The target is a CSD domain-containing protein from fabids.

Target sequence: MSERVTGTVKWFNDQKGFGFITPSDGGEDLFVHQSSIRSEGFRSLGDGESVEFQIESDADGRSKAVDVTGPNEAPVGLGLGSRSNSG

Starting antibody Fv, numbered sequentially along each chain: VH: EVQLLESGGGLVQPGGSLRLSCAASGFTFSSVGMSWVRQAPGKGLEWVSAIDNIDDDTYYADSVKGRFTISRDNSKNTLYLQMNSLRAEDTAVYYCAKDFEEMFTIDFWGQGTLVTVSS VL: DIQMTQSPSSLSASVGDRVTITCRASQSVGHYLNWYQQKPGKAPKLLIYAADILQSGVPSRFSGSGSGTDFTLTISSLQPEDFATYYCQQTDDYPWTFGQGTKVEIK

Folding the sequences together gives this model.
């Protein structure tokens, strides 16, 4: 649980409260729930955002991302460009 | 081990009522959404109804709205479907289905129970 | 309601063939598209969720792609156990609707 890996947000949906992260090592995409995002405000991720996280496995052998932060354990939501803005 | 066991199907006349039950085990029942999906003989899948795990909000296909009521009893780990004013087109195998926790994806299906609506 | 249209409705194929099944939504469903396999007399089984995520225990010859309105299920090298009916389902908005199914038969 202490080893952190890096990855890139594949997509995240604020209304549904979940998304997926692609690990940097090319492993399988990992589920991420909004409750596992470490943020100073609204728990969300932007498509393509660089993240760090820990991997947990459930009893069925499925892996998910937990304790998700920005690079170097920065809280999510501090970076610019996490969301697509058309304006 | 996840198990979903439907019961309560049978033969009923048009206009009649049936109550389906689904006994669930192997997961935290109250933490996931549940659905009913049906399949008429030789036909495809049709989503019928869902109940969420947050406020027990319920959702229905237009074809059953006002006639069917989904409910759950978390103390008994049981999902129900009350079917009233049954029609011949409601004839189908009815599957109990569980969602991933908050993901709106059916990851387990029961074996189904047959409902036949015929004079 | 969001209509889901699968193509083709049926196909015949040989073991080892690459099989492609498409699913089109009447409006965007984002990534909220699941694929199921159903064999005669059995309950459906989840294969792919969130458009392209493989369910645990499903062979890697199955893959999904697409987002928005156009989705594809691919079986890279068809095996004898893959002869079944395949369904797509959107879960973006209620009612959660299925495609009409694609029957894959042995040639």
């Amino acid at each position: 649980m202490s080893e952190r890996v890096t990855g890139t947000v594949k997509w995240f949906n604020d209304q549904k409260g979940f998304g997926f992260i692609t690990p940097s090592d090319g492993g399988e995409d990992l589920f991420v729930h909004q409750s596992s995002i470490r943020s100073e405000g609204f728990r969300s991720l932007g498509d393509g955002e660089s993240v760090e996280f820990q991997i947990e496995s459930d009893a069925d052998g499925r892996s998910k991302a937990v304790d998700v932060t920005g690079p170097n354990e920065a809280p999510v939501g501090l970076g610019l460009g996490s969301r697509s803005n058309s304006g | 081990e996840v198990q979903l066991l439907e019961s309560g199907g049978g033969l009923v006349q048009p206009g009649g009522s049936l109550r389906l039950s689904c006994a669930a085990s192997g997961f935290t029942f109250s933490s996931v959404g549940m659905s009913w999906v049906r399949q008429a003989p030789g036909k495809g899948l049709e989503w019928v109804s869902a109940i969420d795990n947050i406020d027990d909000d319920t959702y229905y296909a237009d074809s059953v709205k006002g006639r069917f009521t989904i409910s759950r009893d978390n103390s008994k780990n049981t999902l129900y479907l009350q079917m009233n004013s049954l029609r011949a087109e409601d004839t189908a195998v009815y599957y109990c289905a569980k969602d991933f926790e908050e993901m709106f994806t059916i990851d387990f299906w029961g074996q189904g129970t047959l409902v036949t609506v015929s004079s | 309601d969001i209509q889901m249209t699968q193509s083709p409705s049926s196909l015949s194929a040989s073991v080892g063939d690459r099989v492609t099944i498409t699913c089109r939504a009447s409006q965007s469903v984002g990534h909220y598209l699941n694929w199921y396999q159903q064999k005669p007399g059995k309950a459906p089984k989840l294969l792919i969720y969130a458009a392209d995520i493989l369910q645990s225990g499903v062979p890697s010859r199955f893959s999904g792609s697409g987002s928005g309105t156009d989705f594809t299920l691919t079986i890279s090298s068809l095996q004898p156990e893959d002869f079944a009916t395949y369904y797509c389902q959107q879960t973006d908005d209620y009612p959660w609707t299925f495609g009409q199914g694609t029957k894959v038969e042995i040639k």

The structures and binding effects described here come from computation, and experiments might show otherwise.

## Mutant 1: light-chain D52Y

Light-chain D52Y is expected to be a much weaker binder than the starting design. In CDR-L2, D52 forms a salt bridge with target K10, although it also lies near the like-charged target D29. The mutant has no reliable pose to inspect, but tyrosine is bulky and neutral, so losing the charge pair probably outweighs any relief from repulsion. The starting design remains the incumbent.

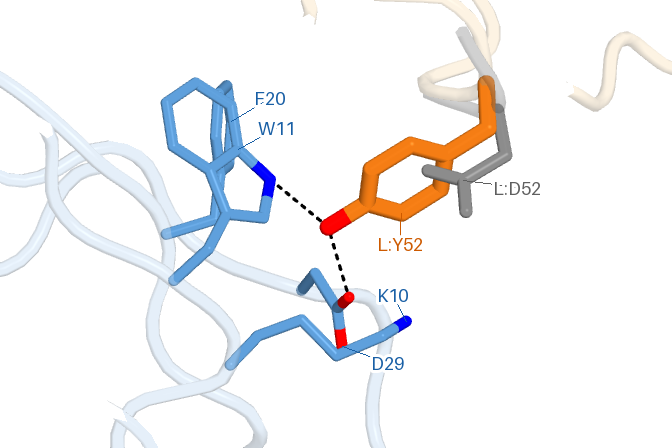
Light-chain D52Y beside target K10, W11, F20 and D29, with the old side chain gray, the new one orange and target residues blue. In every panel, a dashed line is a polar contact in that particular model; the text goes by what most predictions agree on, which may be fewer bonds.

## Mutant 2: light-chain A50L and S56T

Together, light-chain A50L and S56T are predicted to impair binding. Both lie in CDR-L2, where A50 rests against target F20 and S56 makes no lasting contact. Leucine may crowd a space that suits a methyl group, but the mutant's placement is uncertain and neither change is tested alone. Both are dropped.

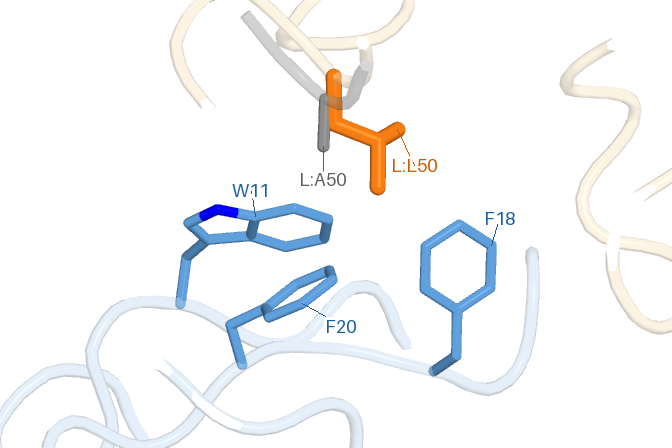
Light-chain A50L with target W11, F18 and F20.

## Mutant 3: light-chain I53S

With light-chain I53S, predicted affinity is lower. The CDR-L2 isoleucine lies against target F20 and D29. No dependable pose emerges for serine, which is plausibly too short and polar to cover the phenylalanine ring. The incumbent keeps I53.

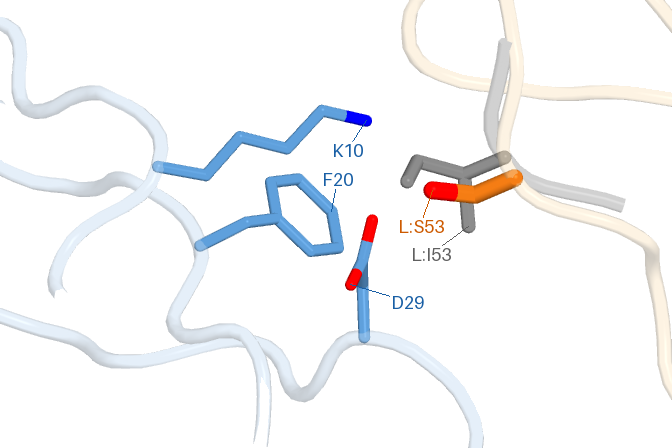
Light-chain I53S near target K10, F20 and D29.

## Mutant 4: light-chain H31M

The modelled interaction gets weaker with light-chain H31M. In CDR-L1, H31 packs against target W11. Methionine replaces a flat, polar ring with a flexible chain that may suit the tryptophan less well, though the mutant cannot be placed with confidence. Histidine stays.

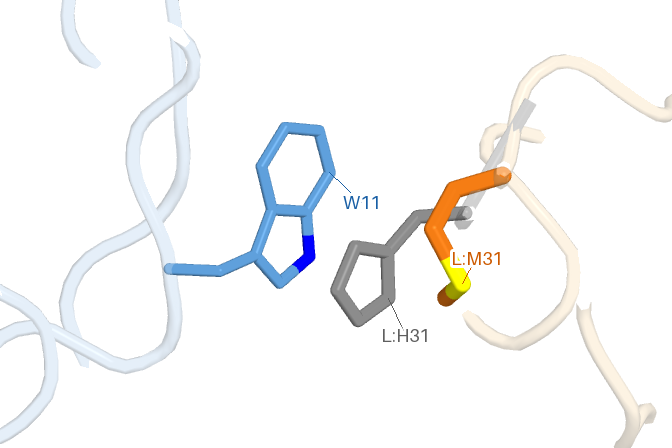
Light-chain H31M next to target W11.

## Mutant 5: light-chain Y32W

Light-chain Y32W is expected to be a weaker binder. This CDR-L1 tyrosine nestles among target W11, N13, K16 and F18 and hydrogen-bonds to N13. Tryptophan is larger and has no hydroxyl, so it may disturb both the fit and the bond, although its position is unresolved. The change is discarded.

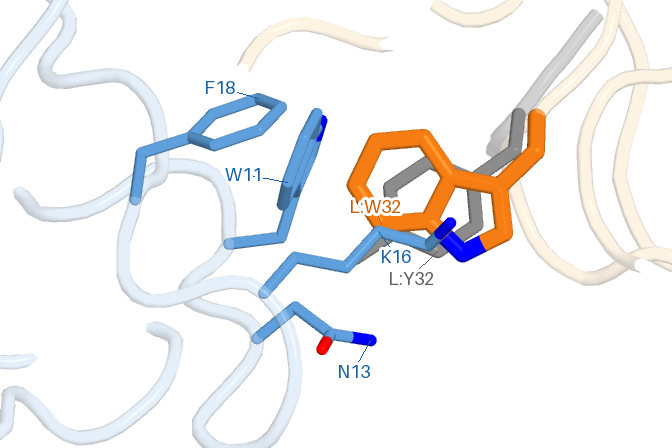
Light-chain Y32W among target W11, N13, K16 and F18.

## Mutant 6: heavy-chain E102P and D107N

Combining heavy-chain E102P and D107N is predicted to improve binding. Both sit in CDR-H3. E102 touches and hydrogen-bonds to target H33, whereas proline lies against target F18 and F31. D107 forms a salt bridge with target R62, whereas asparagine hydrogen-bonds to target D60.

Other contacts adjust as well. The backbone of heavy-chain E101 gains a hydrogen bond to target R62, and light-chain D92 gains a salt bridge with target K16. Heavy-chain M103 and F104 lose their packing against target F31 and K16, respectively. Neutral side chains may be more comfortable beside the aromatic rings and the acidic D60, but the credit cannot be divided between the changes. This mutant becomes the incumbent.

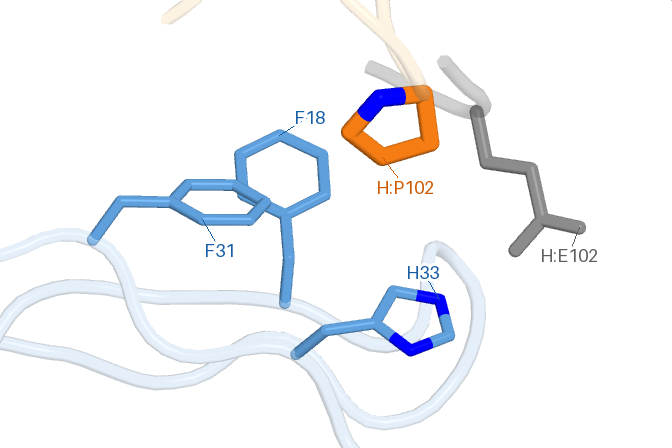
Heavy-chain E102P with target F18, F31 and H33.

## Mutant 7: light-chain Y49W

Predicted affinity falls below the incumbent's with light-chain Y49W. The framework tyrosine packs against target F20, and tryptophan keeps that contact while also reaching target F31 and R62. The contacts alone do not explain the loss, a reminder that touching more of the target need not mean fitting it better. Y49 is retained.

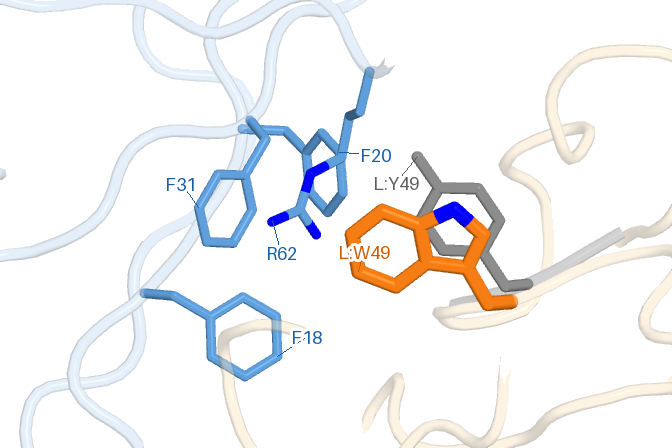
Light-chain Y49W near target F18, F20, F31 and R62.

## Mutant 8: light-chain Y49L and D52Y

Pairing light-chain Y49L with D52Y makes the modelled interaction much weaker. The changes remove an aromatic ring from beside target F20 and the charge that pairs with target K10, and no trustworthy pose results. Because D52Y alone carries a large predicted penalty in the starting design, it could account for this one, leaving the effect of leucine unknown. The incumbent stands.

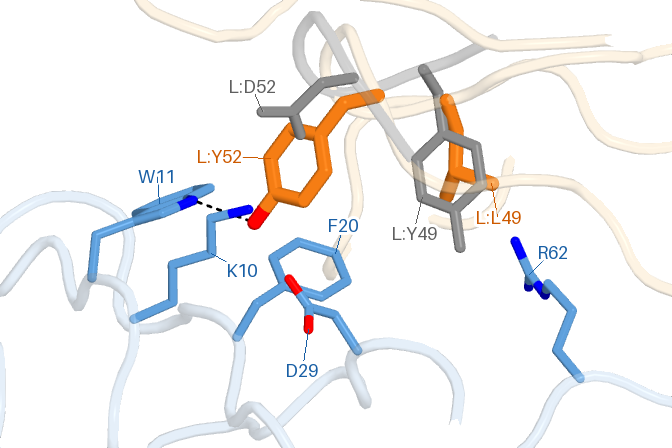
Light-chain Y49L and D52Y with target K10, W11, F20, D29 and R62.

## Mutant 9: heavy-chain E101Y and light-chain H31R

Heavy-chain E101Y with light-chain H31R is predicted to impair binding severely. In the incumbent, E101 bonds to target R62 through its backbone, and H31 lies against target W11. Tyrosine could in principle keep a backbone bond, but might reshape CDR-H3, while arginine puts a long, charged chain in place of a compact ring. With an uncertain pose and simultaneous changes, the cause remains open. Neither is kept.

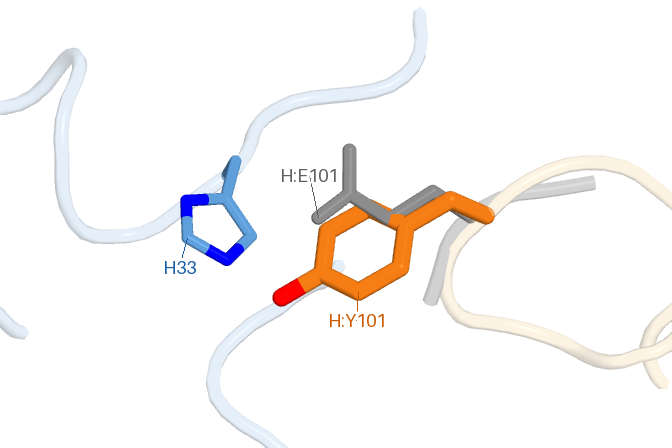
Heavy-chain E101Y with target H33.

## Mutant 10: heavy-chain F100W

Heavy-chain F100W is expected to be a far weaker binder. The CDR-H3 phenylalanine packs against target D60 and R62, but tryptophan keeps only the R62 contact.

The effects reach the other chain. Light-chain Y32 loses its packing with target W11 and its hydrogen bond to target N13, and light-chain D92 loses its backbone bond to target K16. Target K10 gains a backbone hydrogen bond with light-chain D52 and packing with light-chain I53, evidently too little to compensate. The larger ring seems to unsettle the wider interface, and F100 stays.

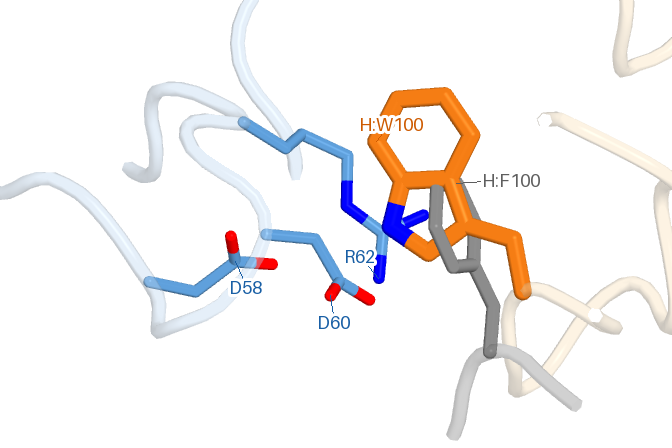
Heavy-chain F100W near target D58, D60 and R62.

## Mutant 11: light-chain H31I

For light-chain H31I, predicted affinity is much lower. Isoleucine is hydrophobic, but its branched shape offers no flat face to target W11. The pose is too uncertain to confirm this explanation, although the methionine result also suggests that a nonpolar side chain is not enough here. The incumbent is unchanged.

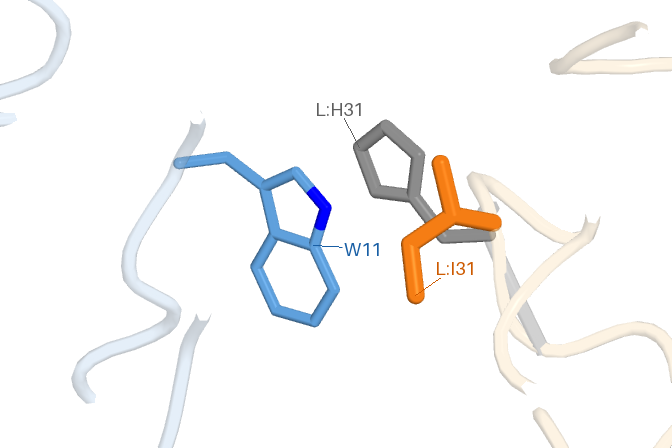
Light-chain H31I next to target W11.

## Mutant 12: light-chain H31W

Light-chain H31W is predicted to impair binding. Like histidine, tryptophan packs against target W11, but the antibody's pose shifts. An aromatic ring thus preserves the contact, while its extra bulk may force a poorer overall fit. Histidine, small as well as flat, is kept.

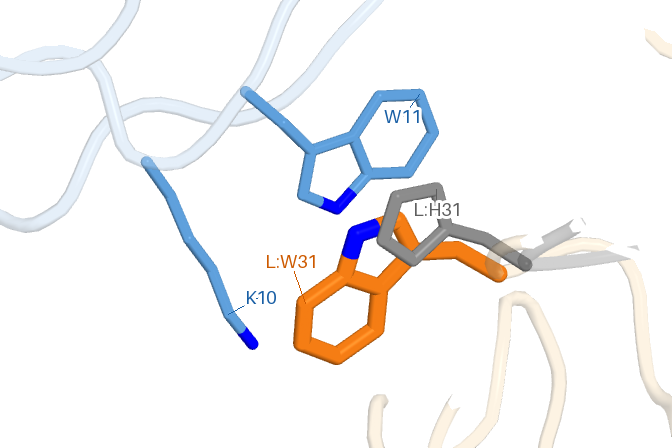
Light-chain H31W with target K10 and W11.

## Mutant 13: heavy-chain P102N

The modelled interaction gets stronger with heavy-chain P102N. Proline contacts target F18 and F31, while asparagine lies against F31 and H33, recovering a neighbor of the original glutamate. Next door, heavy-chain M103 gains packing against target F20 and F31.

Asparagine is neutral like proline but allows the backbone more freedom, which may let the methionine settle onto the aromatic surface. This mutant, which still carries heavy-chain D107N, is the new incumbent.

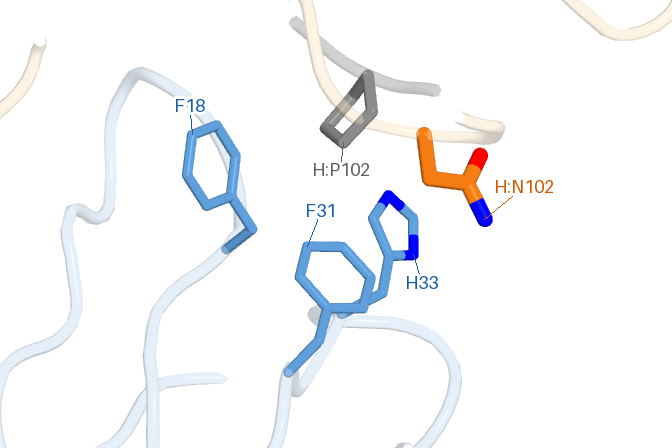
Heavy-chain P102N with target F18, F31 and H33.

## Mutant 14: light-chain T91D

Light-chain T91D is expected to be a stronger binder. At this CDR-L3 position, threonine and aspartate both only graze target K16, so direct contacts do not account for the gain. A longer-range attraction between the new negative charge and the lysine is possible, but no salt bridge appears. The change joins the incumbent.

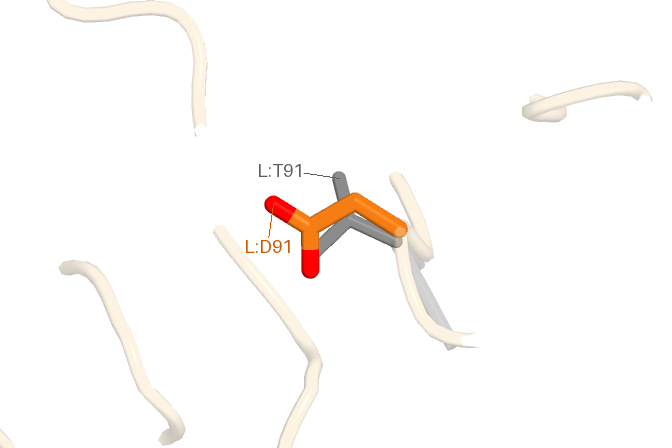
Light-chain T91D, with no target residue near enough to be drawn.

## Mutant 15: heavy-chain F100S

With heavy-chain F100S, predicted affinity is lower. Phenylalanine packs against target D60 and R62, which serine scarcely reaches, and heavy-chain E101 now lies near the like-charged target D58. Lost packing and added repulsion may both contribute. Taken with F100W, this suggests that the site suits a ring of intermediate size. The incumbent keeps F100.

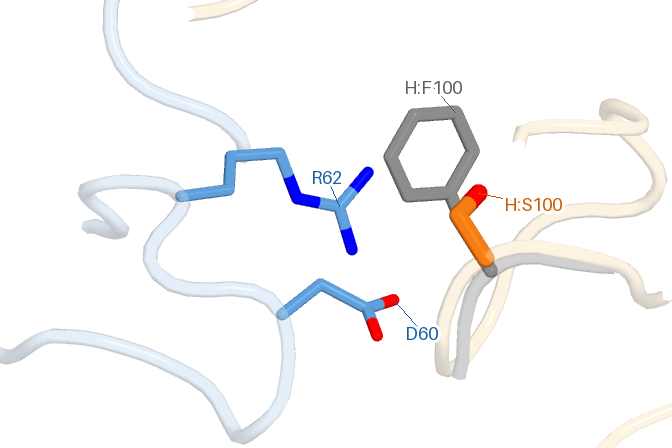
Heavy-chain F100S near target D60 and R62.

## The final design

The best design is mutant 14, which differs from the start by heavy-chain E102N and D107N and light-chain T91D. It is expected to be a much stronger binder than the starting antibody, and its interface is modelled with confidence.

Final sequence: VH: EVQLLESGGGLVQPGGSLRLSCAASGFTFSSVGMSWVRQAPGKGLEWVSAIDNIDDDTYYADSVKGRFTISRDNSKNTLYLQMNSLRAEDTAVYYCAKDFENMFTINFWGQGTLVTVSS VL: DIQMTQSPSSLSASVGDRVTITCRASQSVGHYLNWYQQKPGKAPKLLIYAADILQSGVPSRFSGSGSGTDFTLTISSLQPEDFATYYCQQDDDYPWTFGQGTKVEIK

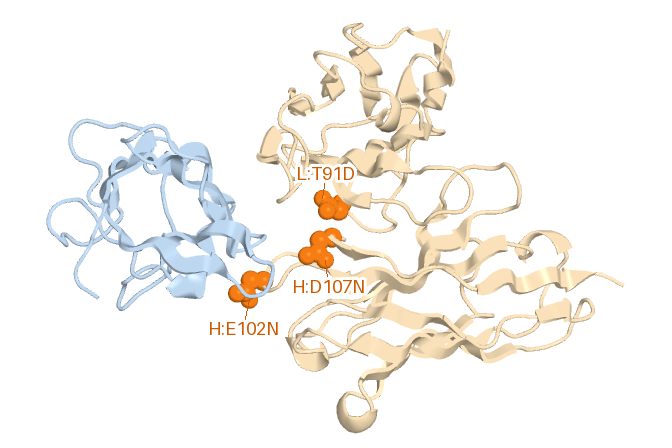
The final complex, with the target pale blue, the binder pale orange and side chains that differ from the start as orange spheres.

## What the target wants from a binder

The predictions favor closely sized side chains over the target's aromatic surface of W11, F18, F20 and F31. On the light chain, this means a compact ring at H31 against target W11, and a tyrosine at position 32 that both packs and hydrogen-bonds to target N13. Light-chain Y49, the small A50 and the hydrophobic I53 cover target F20. Heavy-chain M103 lies over target F18 and F31, beside a neutral, polar N102 that meets target F31 and H33.

Around this surface, the predictions favor complementary charges. Light-chain D52 pairs with target K10 and light-chain D92 with target K16, and an aspartate at light-chain 91 helps for less clear reasons. At target D60 and R62, the favored arrangement has heavy-chain F100 packing against both and the heavy-chain E101 backbone hydrogen-bonding to both. Heavy-chain K98 adds a salt bridge to D60 and N107 a hydrogen bond, although D107N is never tested alone.

The modelled results argue against enlarging rings to tryptophan at light-chain 31, 32 and 49 or heavy-chain 100. They also disfavor shrinking light-chain I53 or heavy-chain F100 to serine, and replacing light-chain H31 with an aliphatic side chain or D52 with tyrosine. Across the changes tried, fit and charge appear to matter more than added bulk.